A proline ends the target chain and forms part of the binding site, alongside helical residues and a loop that carries another proline. The target is an antitoxin Xre/MbcA/ParS-like toxin-binding domain-containing protein from Gammaproteobacteria, possibly just one domain of it.

Target sequence: MIKLPEELKDLSNSYLGESAWNRFVSNLYSCNATTDELCNIGIPKDMAKAIICKVGPVEHSRRWLGTNIPALSNYKPMEILKNYQDGERVIRAVLMRMP

The starting design is an 82-residue minibinder: SSEFYARMYKRAEAARDRYMRGGITTEEFERELRRILREVLEQAAKEEEEEGGSEEAEDRRFFREMVLMYLLRMIRILRRLQ

Co-folded model of the target and the binder:
């Protein structure tokens, strides 16, 4: 695991913690869309639900995971999750900021 | 280009950050979001004259949808507060 890029530190530090994340996930509307395809590529189930609810159907969400995203300082979400320390907190934080 | 829509997304996020810090009112925030939306829709109308199956066109459509979704959801939230 590589040290988190400096550009992502503020977002990482804005993460409200496990309790807040669990409340956020429990308040997501019921998703009938399957999370299996995201879980199959290594996304935790709770995060997969949040991605589908905030980003969209699986094909769109897979594209999002592989695209340089402005809210993530033009890093790819999958790159953040796989390569960097604290990557999970960064992605949780950005998902909680999305309307 | 996809860079245009990425800039509009960043512009919308900057407006939200100012709103969350108390630097602008709900009305001022909604007004800025609607200005951004107008610019995005105008750009999208120009792009309808182009045919695209290229990777660049797909990227452009992806970023356009991303910024539109952000703007419309945020405006809906703000209207419910009023």
């Amino acid at each position: 695991m590589i040290k988190l890029p400096e550009e992502l530190k503020d977002l990482s530090n804005s993460y409200l913690g496990e309790s807040a994340w669990n409340r956020f996930v429990s308040n997501l509307y019921s998703c009938n869309a399957t999370t299996d395809e995201l879980c199959n590529i290594g996304i935790p189930k709770d995060m997969a639900k949040a991605i589908i609810c905030k980003v969209g159907p699986v094909e769109h969400s897979r594209r999002w995971l592989g695209t340089n995203i402005p809210a993530l300082s033009n890093y790819k979400p999958m790159e953040i999750l796989k390569n960097y320390q604290d990557g999970e907190r960064v992605i949780r934080a950005v998902l909680m900021r999305m309307p | 280009s996809s860079e245009f829509y990425a800039r509009m997304y960043k512009r919308a996020e900057a407006a939200r950050d100012r709103y969350m810090r108390g630097g602008i009112t709900t009305e001022e925030f909604e007004r800025e979001l609607r200005r951004i939306l107008r610019e995005v829709l105008e750009q999208a109308a120009k792009e309808e004259e182009e045919e695209g199956g290229s990777e660049e066109a797909e990227d452009r459509r992806f970023f356009r949808e991303m910024v539109l979704m952000y703007l419309l959801r945020m405006i809906r939230i703000l209207r419910r507060l009023q």

All structures here are computed, and every effect on binding is a model's judgment of the interface, not a measurement.

The binder meets the target with helices 1 and 3. On helix 1, Lys10 touches target Pro70, while Arg16 and Asp17 engage target Arg97. On helix 3, Asp59 pairs with target Arg63, Phe62 lies against target His60, Arg63, Trp64 and Thr67, and Tyr70, Arg73 and Met74 gather around the terminal Pro99. Each trial makes substitutions in the best binder so far, called the template.

Trial 1, p.Lys10Trp + p.Phe62His, sends computed binding sharply down. The model can no longer place the binder reliably. Histidine is smaller and more polar than phenylalanine and may fit poorly against target Trp64, but the bulky tryptophan near target Pro70 could also be responsible.

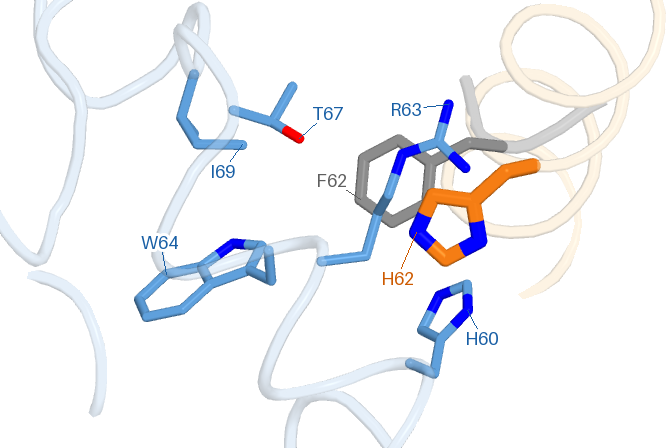
p.Phe62His, overlaid on the template's pose, near target His60, Arg63, Trp64 and Thr67, with the old side chain gray, the new one orange and target residues blue. In every panel, a dashed line is a polar contact in that particular model; the description keeps to bonds found in a majority of the models.

Trial 2, p.Ala6Lys + p.Thr25Ser, is predicted to boost binding greatly and becomes the template. Where alanine only grazed target Pro70, the longer lysine rests against it. Binder Phe62 gains target Ile69, binder Met66 trades target Pro70 for His60, and binder Arg73 adds a hydrogen bond to the backbone of target Cys53. Position 25 makes no lasting contact, so the lysine is the likelier cause, though it is not tested alone.

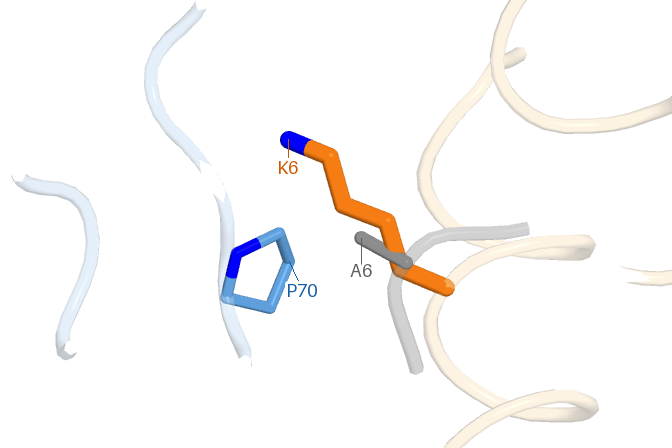
p.Ala6Lys beside target Pro70.

In trial 3, p.Ser2Ala + p.Tyr70Phe, computed binding goes down. Phenylalanine meets target Pro99 just as tyrosine did, and position 2 has no stable contact either way. Each substitution removes a hydroxyl, but the contacts do not explain the loss.

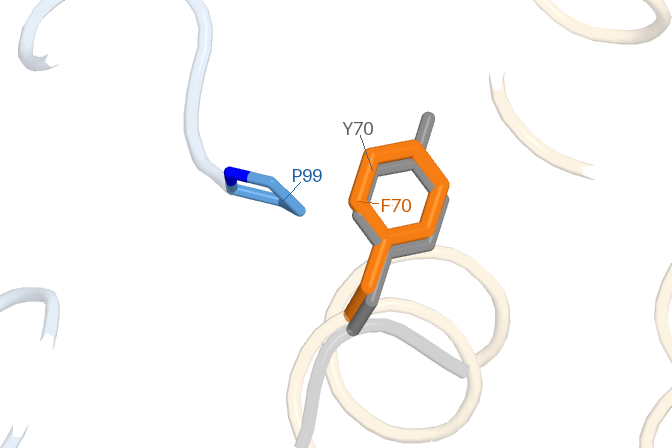
p.Tyr70Phe beside target Pro99.

Trial 4, p.Phe62Gln + p.Phe63Trp, is predicted to diminish binding greatly. No dependable binding pose emerges. Glutamine replaces a broad nonpolar ring with a flexible amide, while tryptophan may crowd target Thr67 and Pro70, and the two effects cannot be separated.

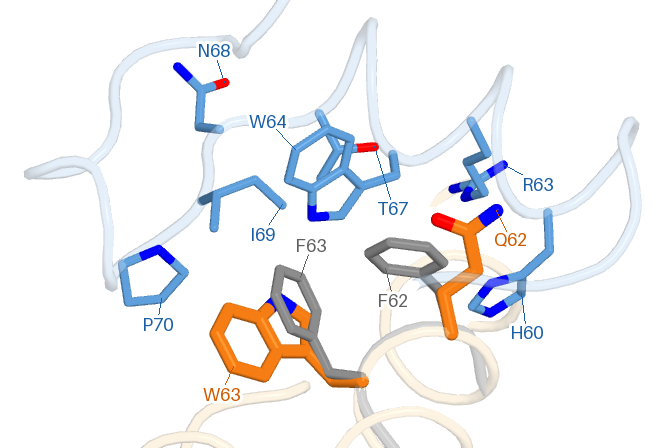
p.Phe62Gln + p.Phe63Trp, overlaid on the template's pose, near target His60, Trp64, Thr67 and Pro70.

With p.Phe62Leu alone in trial 5, computed binding falls steeply. The binder's placement again becomes uncertain. Leucine is also hydrophobic, so this suggests that the patch around target His60 and Trp64 needs the shape of a flat ring as well as a nonpolar surface.

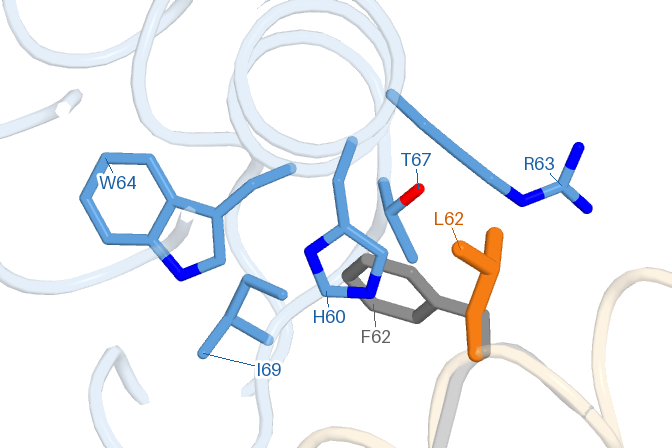
p.Phe62Leu, overlaid on the template's pose, near target His60, Arg63, Trp64, Thr67 and Ile69.

Trial 6, p.Met69Lys + p.Tyr70Phe + p.Met74Trp, takes computed binding far down. The model settles on no convincing complex. Lysine brings a charge to a position that brushed target Val55 and His60, and both other substitutions alter the surface facing target Pro99. Any of them could contribute.

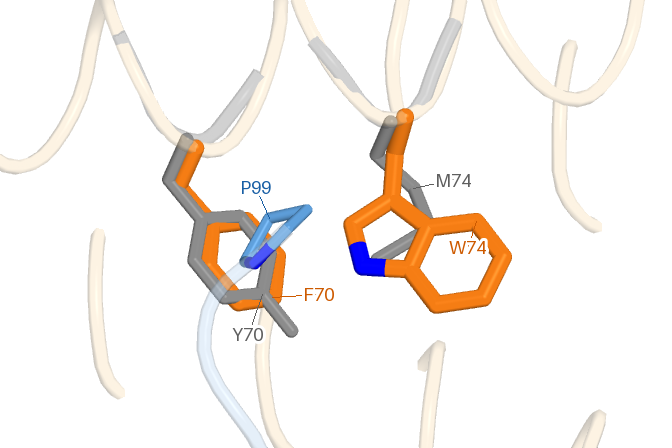
p.Met74Trp and p.Tyr70Phe, overlaid on the template's pose, beside target Pro99.

Trial 7, p.Glu65Met + p.Met74Trp + p.Arg76Ala, is predicted to boost binding and is carried forward. Methionine keeps glutamate's contact with target His60 but brings no charge, and tryptophan offers target Pro99 an aromatic face, often a good partner for proline. Position 76 has no regular target partner, and binder Arg16 loses its hydrogen bond to the backbone of target Arg97. The credit belongs to the set, but Trp74 is evidently tolerable, which points toward the other substitutions in trial 6.

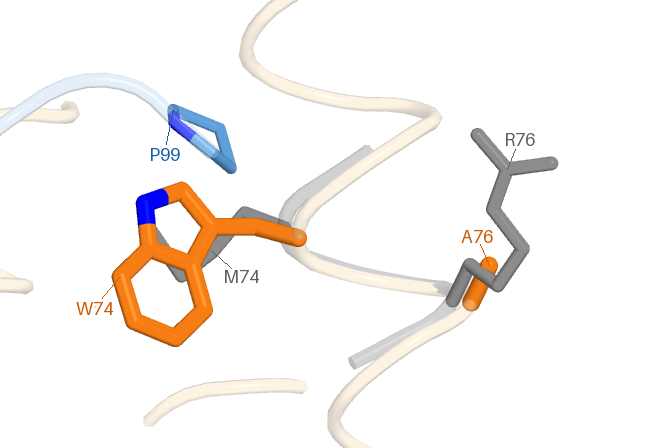
p.Met74Trp and p.Arg76Ala, with target Pro99.

For trial 8, p.Arg16Lys + p.Phe62Val, computed binding goes down heavily. No pose is trustworthy. Lysine preserves the positive charge near target Arg97, whereas valine is even shorter than the leucine of trial 5, making the missing ring the stronger suspect.

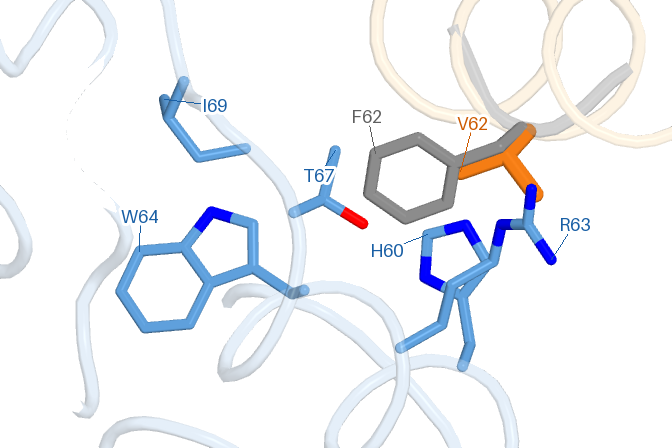
p.Phe62Val, overlaid on the template's pose, near target His60, Arg63, Trp64, Thr67 and Ile69.

Trial 9, p.Phe62Lys, is predicted to diminish binding severely. The binder's position is left unresolved. Besides removing the ring, lysine would put a positive charge next to target Arg63, probably an added penalty.

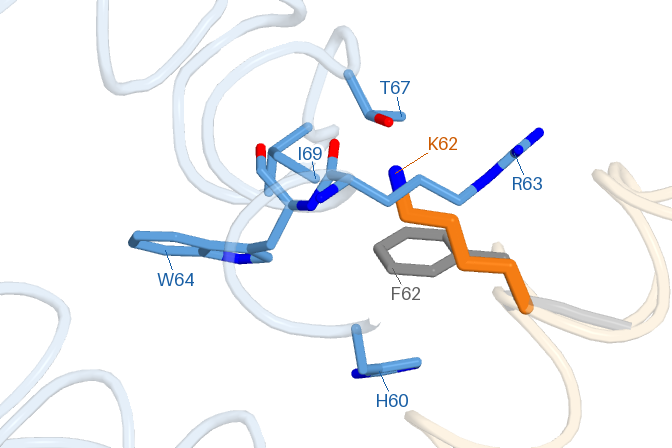
p.Phe62Lys, overlaid on the template's pose, near target His60, Arg63, Trp64, Thr67 and Ile69.

Trial 10, p.Glu13Trp + p.Met66Asn, brings a large drop in computed binding. Tryptophan lies against target Arg97 and Met98, and asparagine hydrogen-bonds to target His60, so new contacts alone do not make a better design. Plausible costs are the loss of methionine's nonpolar contact with target His60 and Trp64, and the removal of a negative charge near target Arg97.

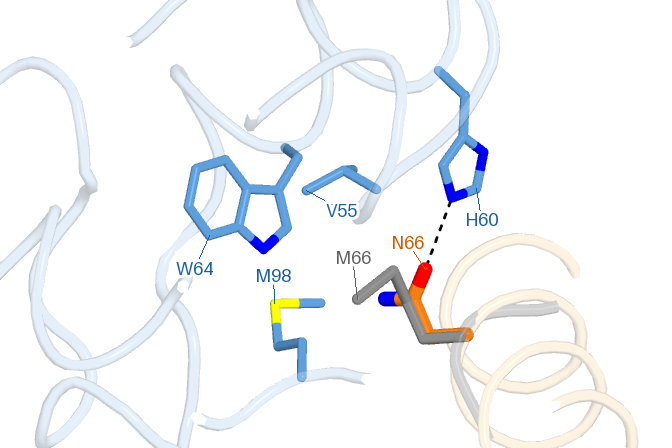
p.Met66Asn among target Val55, His60, Trp64 and Met98.

In trial 11, p.Phe62Tyr, computed binding goes down sharply. One added hydroxyl is enough to leave the pose in doubt. The ring's tip may sit where there is neither room nor a hydrogen-bond partner for a polar group.

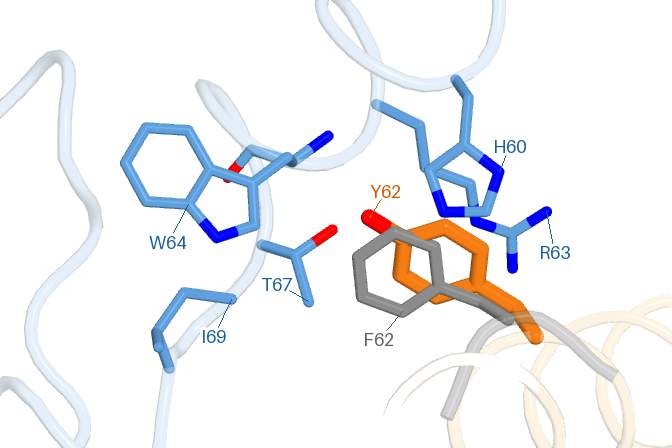
p.Phe62Tyr near target His60, Arg63, Trp64, Thr67 and Ile69.

Trial 12, p.Tyr9Asp + p.Phe62Tyr + p.Ile77Glu, is predicted to diminish binding greatly. The model finds no reliable arrangement. Acids replace a tyrosine that grazed target Met98 and an isoleucine that touched target Pro99, but Tyr62 alone does similar damage, so little can be learned about them.

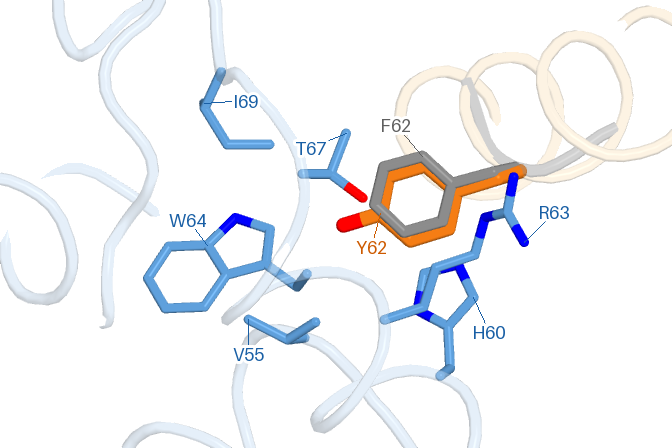
p.Phe62Tyr, overlaid on the template's pose, near target Val55, His60, Arg63, Trp64 and Thr67.

With trial 13, p.Arg16Glu + p.Tyr70Trp + p.Arg73Glu, computed binding plunges. No credible pose remains. Glutamate at 16 might have suited target Arg97, but glutamate at 73 cannot donate the hydrogen bonds that arginine made to the backbone of target Cys53 and Lys54. Tryptophan may also be too large beside target Pro99, and none of these effects is isolated.

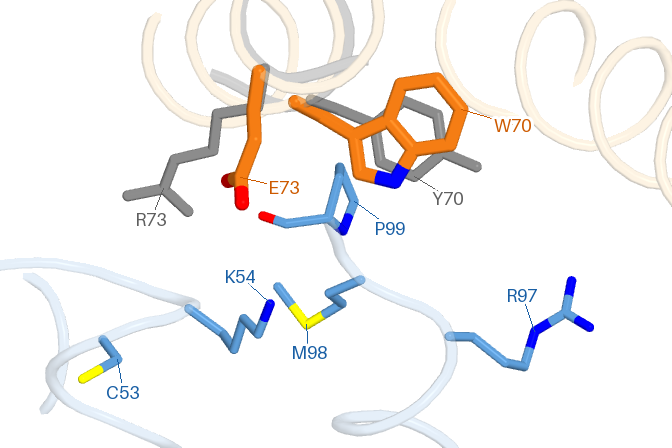
p.Arg73Glu and p.Tyr70Trp, overlaid on the template's pose, near target Cys53, Lys54 and Pro99.

Trial 14, p.Lys6Leu + p.Glu13Asp + p.Met65Phe, lowers computed binding by a wide margin. Leucine still touches target Pro70, phenylalanine still touches target His60, and aspartate forms a salt bridge with target Arg97. Elsewhere, binder Tyr9 gains target Pro70 and Ala71, and binder Phe63 gains target Asn68. However, binder Phe62 loses target His60 and Ile69, and binder Glu58 loses a salt bridge to target Arg63. The binder seems to shift at the expense of helix 3.

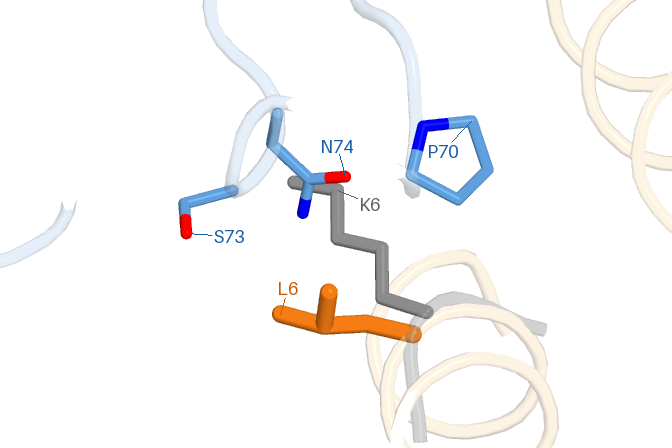
p.Lys6Leu, with the earlier binder overlaid on the new pose, near target Pro70, Ser73 and Asn74.

In trial 15, p.Phe63Val, computed binding goes up, and this variant becomes the template. Valine keeps target Pro70 and gives up target Thr67. Binder Lys6 moves from target Pro70 to Ser73 and Asn74, and binder Ser2 gains a backbone hydrogen bond with target Asn74. Binder Phe62 and Met66 release target Ile69 and His60, respectively. The smaller side chain may let helix 1 settle more comfortably along the target loop.

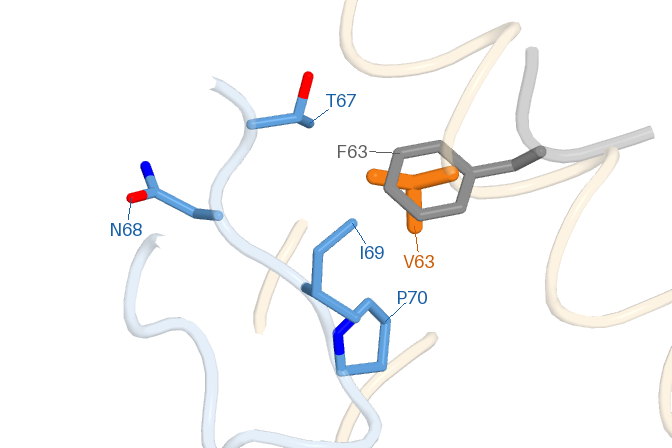
p.Phe63Val beside target Thr67, Asn68, Ile69 and Pro70.

Trial 16, p.Lys10His + p.Tyr70Lys, is predicted to diminish binding drastically. The model cannot position the binder with confidence. Binder Lys10 only skimmed target Ser73, so suspicion falls more on exchanging the aromatic ring against target Pro99 for a flexible, charged chain.

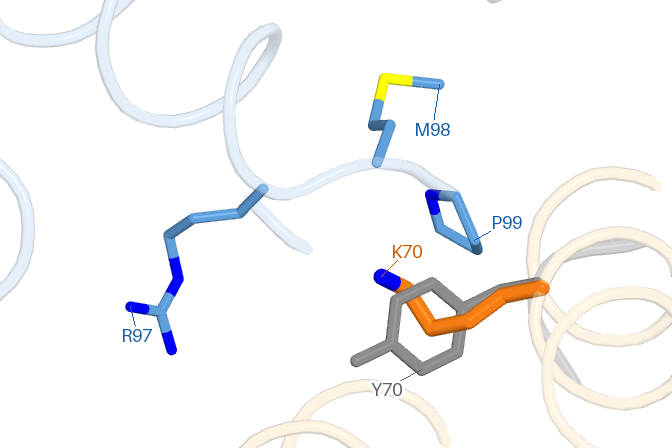
p.Tyr70Lys, overlaid on the template's pose, near target Arg97, Met98 and Pro99.

Under p.Phe62Trp, trial 17, computed binding goes far down. Tryptophan still reaches target Arg63, Trp64 and Thr67, but not His60. Binder Met65 also loses target His60, and binder Met66 loses target Val55 and Trp64, although binder Tyr5 picks up target Pro70. The larger ring appears to push its neighbors off the surface.

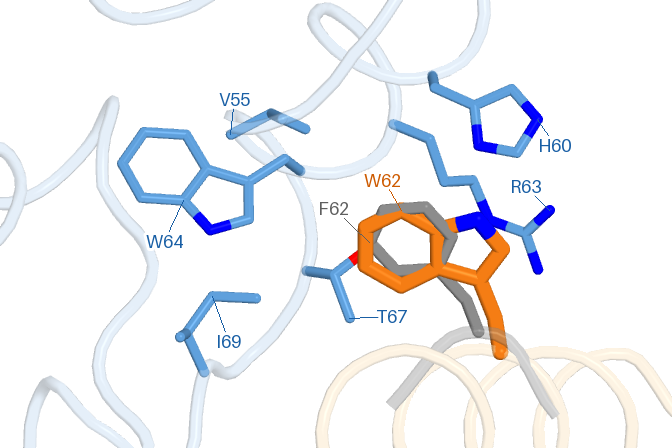
p.Phe62Trp near target Val55, His60, Arg63, Trp64 and Thr67.

Trial 18, p.Lys46Glu, leaves computed binding essentially unchanged, and the template stays. This helix 2 position makes no lasting target contact with either side chain, which probably explains why reversing its charge matters so little.

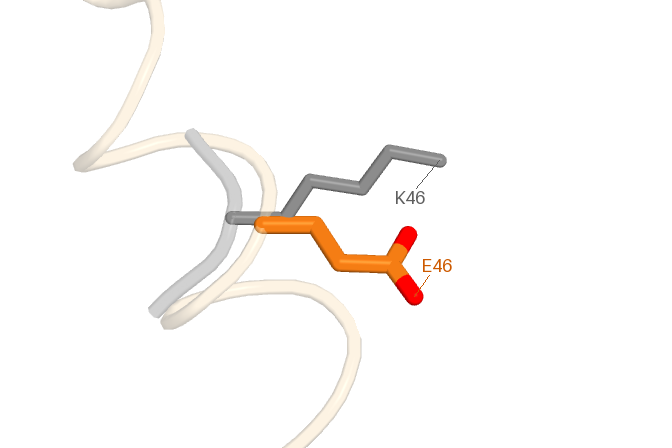
p.Lys46Glu, with no target residue near enough to draw.

The best design overall comes from trial 15 and carries p.Ala6Lys + p.Thr25Ser + p.Phe63Val + p.Glu65Met + p.Met74Trp + p.Arg76Ala. Its predicted binding is far better than the starting design's, and its interface is modelled with confidence.

Final sequence: SSEFYKRMYKRAEAARDRYMRGGISTEEFERELRRILREVLEQAAKEEEEEGGSEEAEDRRFVRMMVLMYLLRWIAILRRLQ

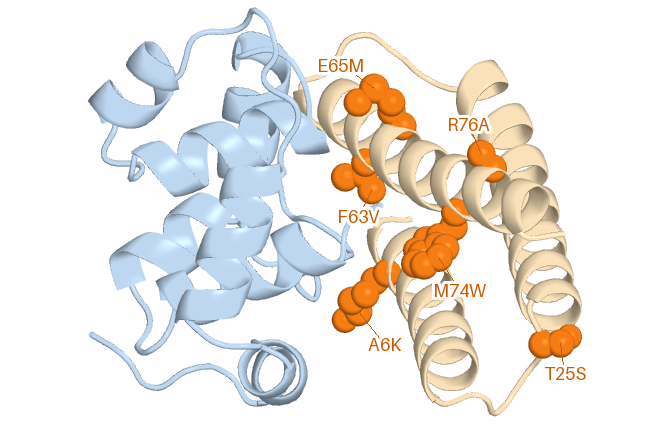
The final complex, with the target pale blue, the binder pale orange and side chains that differ from the start as orange spheres.

Above all, the predictions favor phenylalanine at binder position 62, against target His60, Arg63, Trp64 and Thr67. Leucine, lysine, tyrosine and tryptophan each cause a large computed loss on their own. Next to it, the predictions favor a compact valine at 63 against target Pro70, and the best design places methionines at 65 and 66 against target His60, Val55 and Trp64.

Around target Pro99, the favored arrangement is aromatic Tyr70 and Trp74 plus Arg73, which hydrogen-bonds to the backbone of target Lys54 and Pro99. Charges complete the modelled interface: binder Glu13 and Asp17 pair with target Arg97, binder Asp59 with target Arg63, and binder Lys6 with target Glu7. These preferences are less certain, since none is tested singly. The predictions argue most firmly against replacing binder Phe62, and more tentatively against a polar residue at 66, a charge at 69 or 70, or an acid at 73.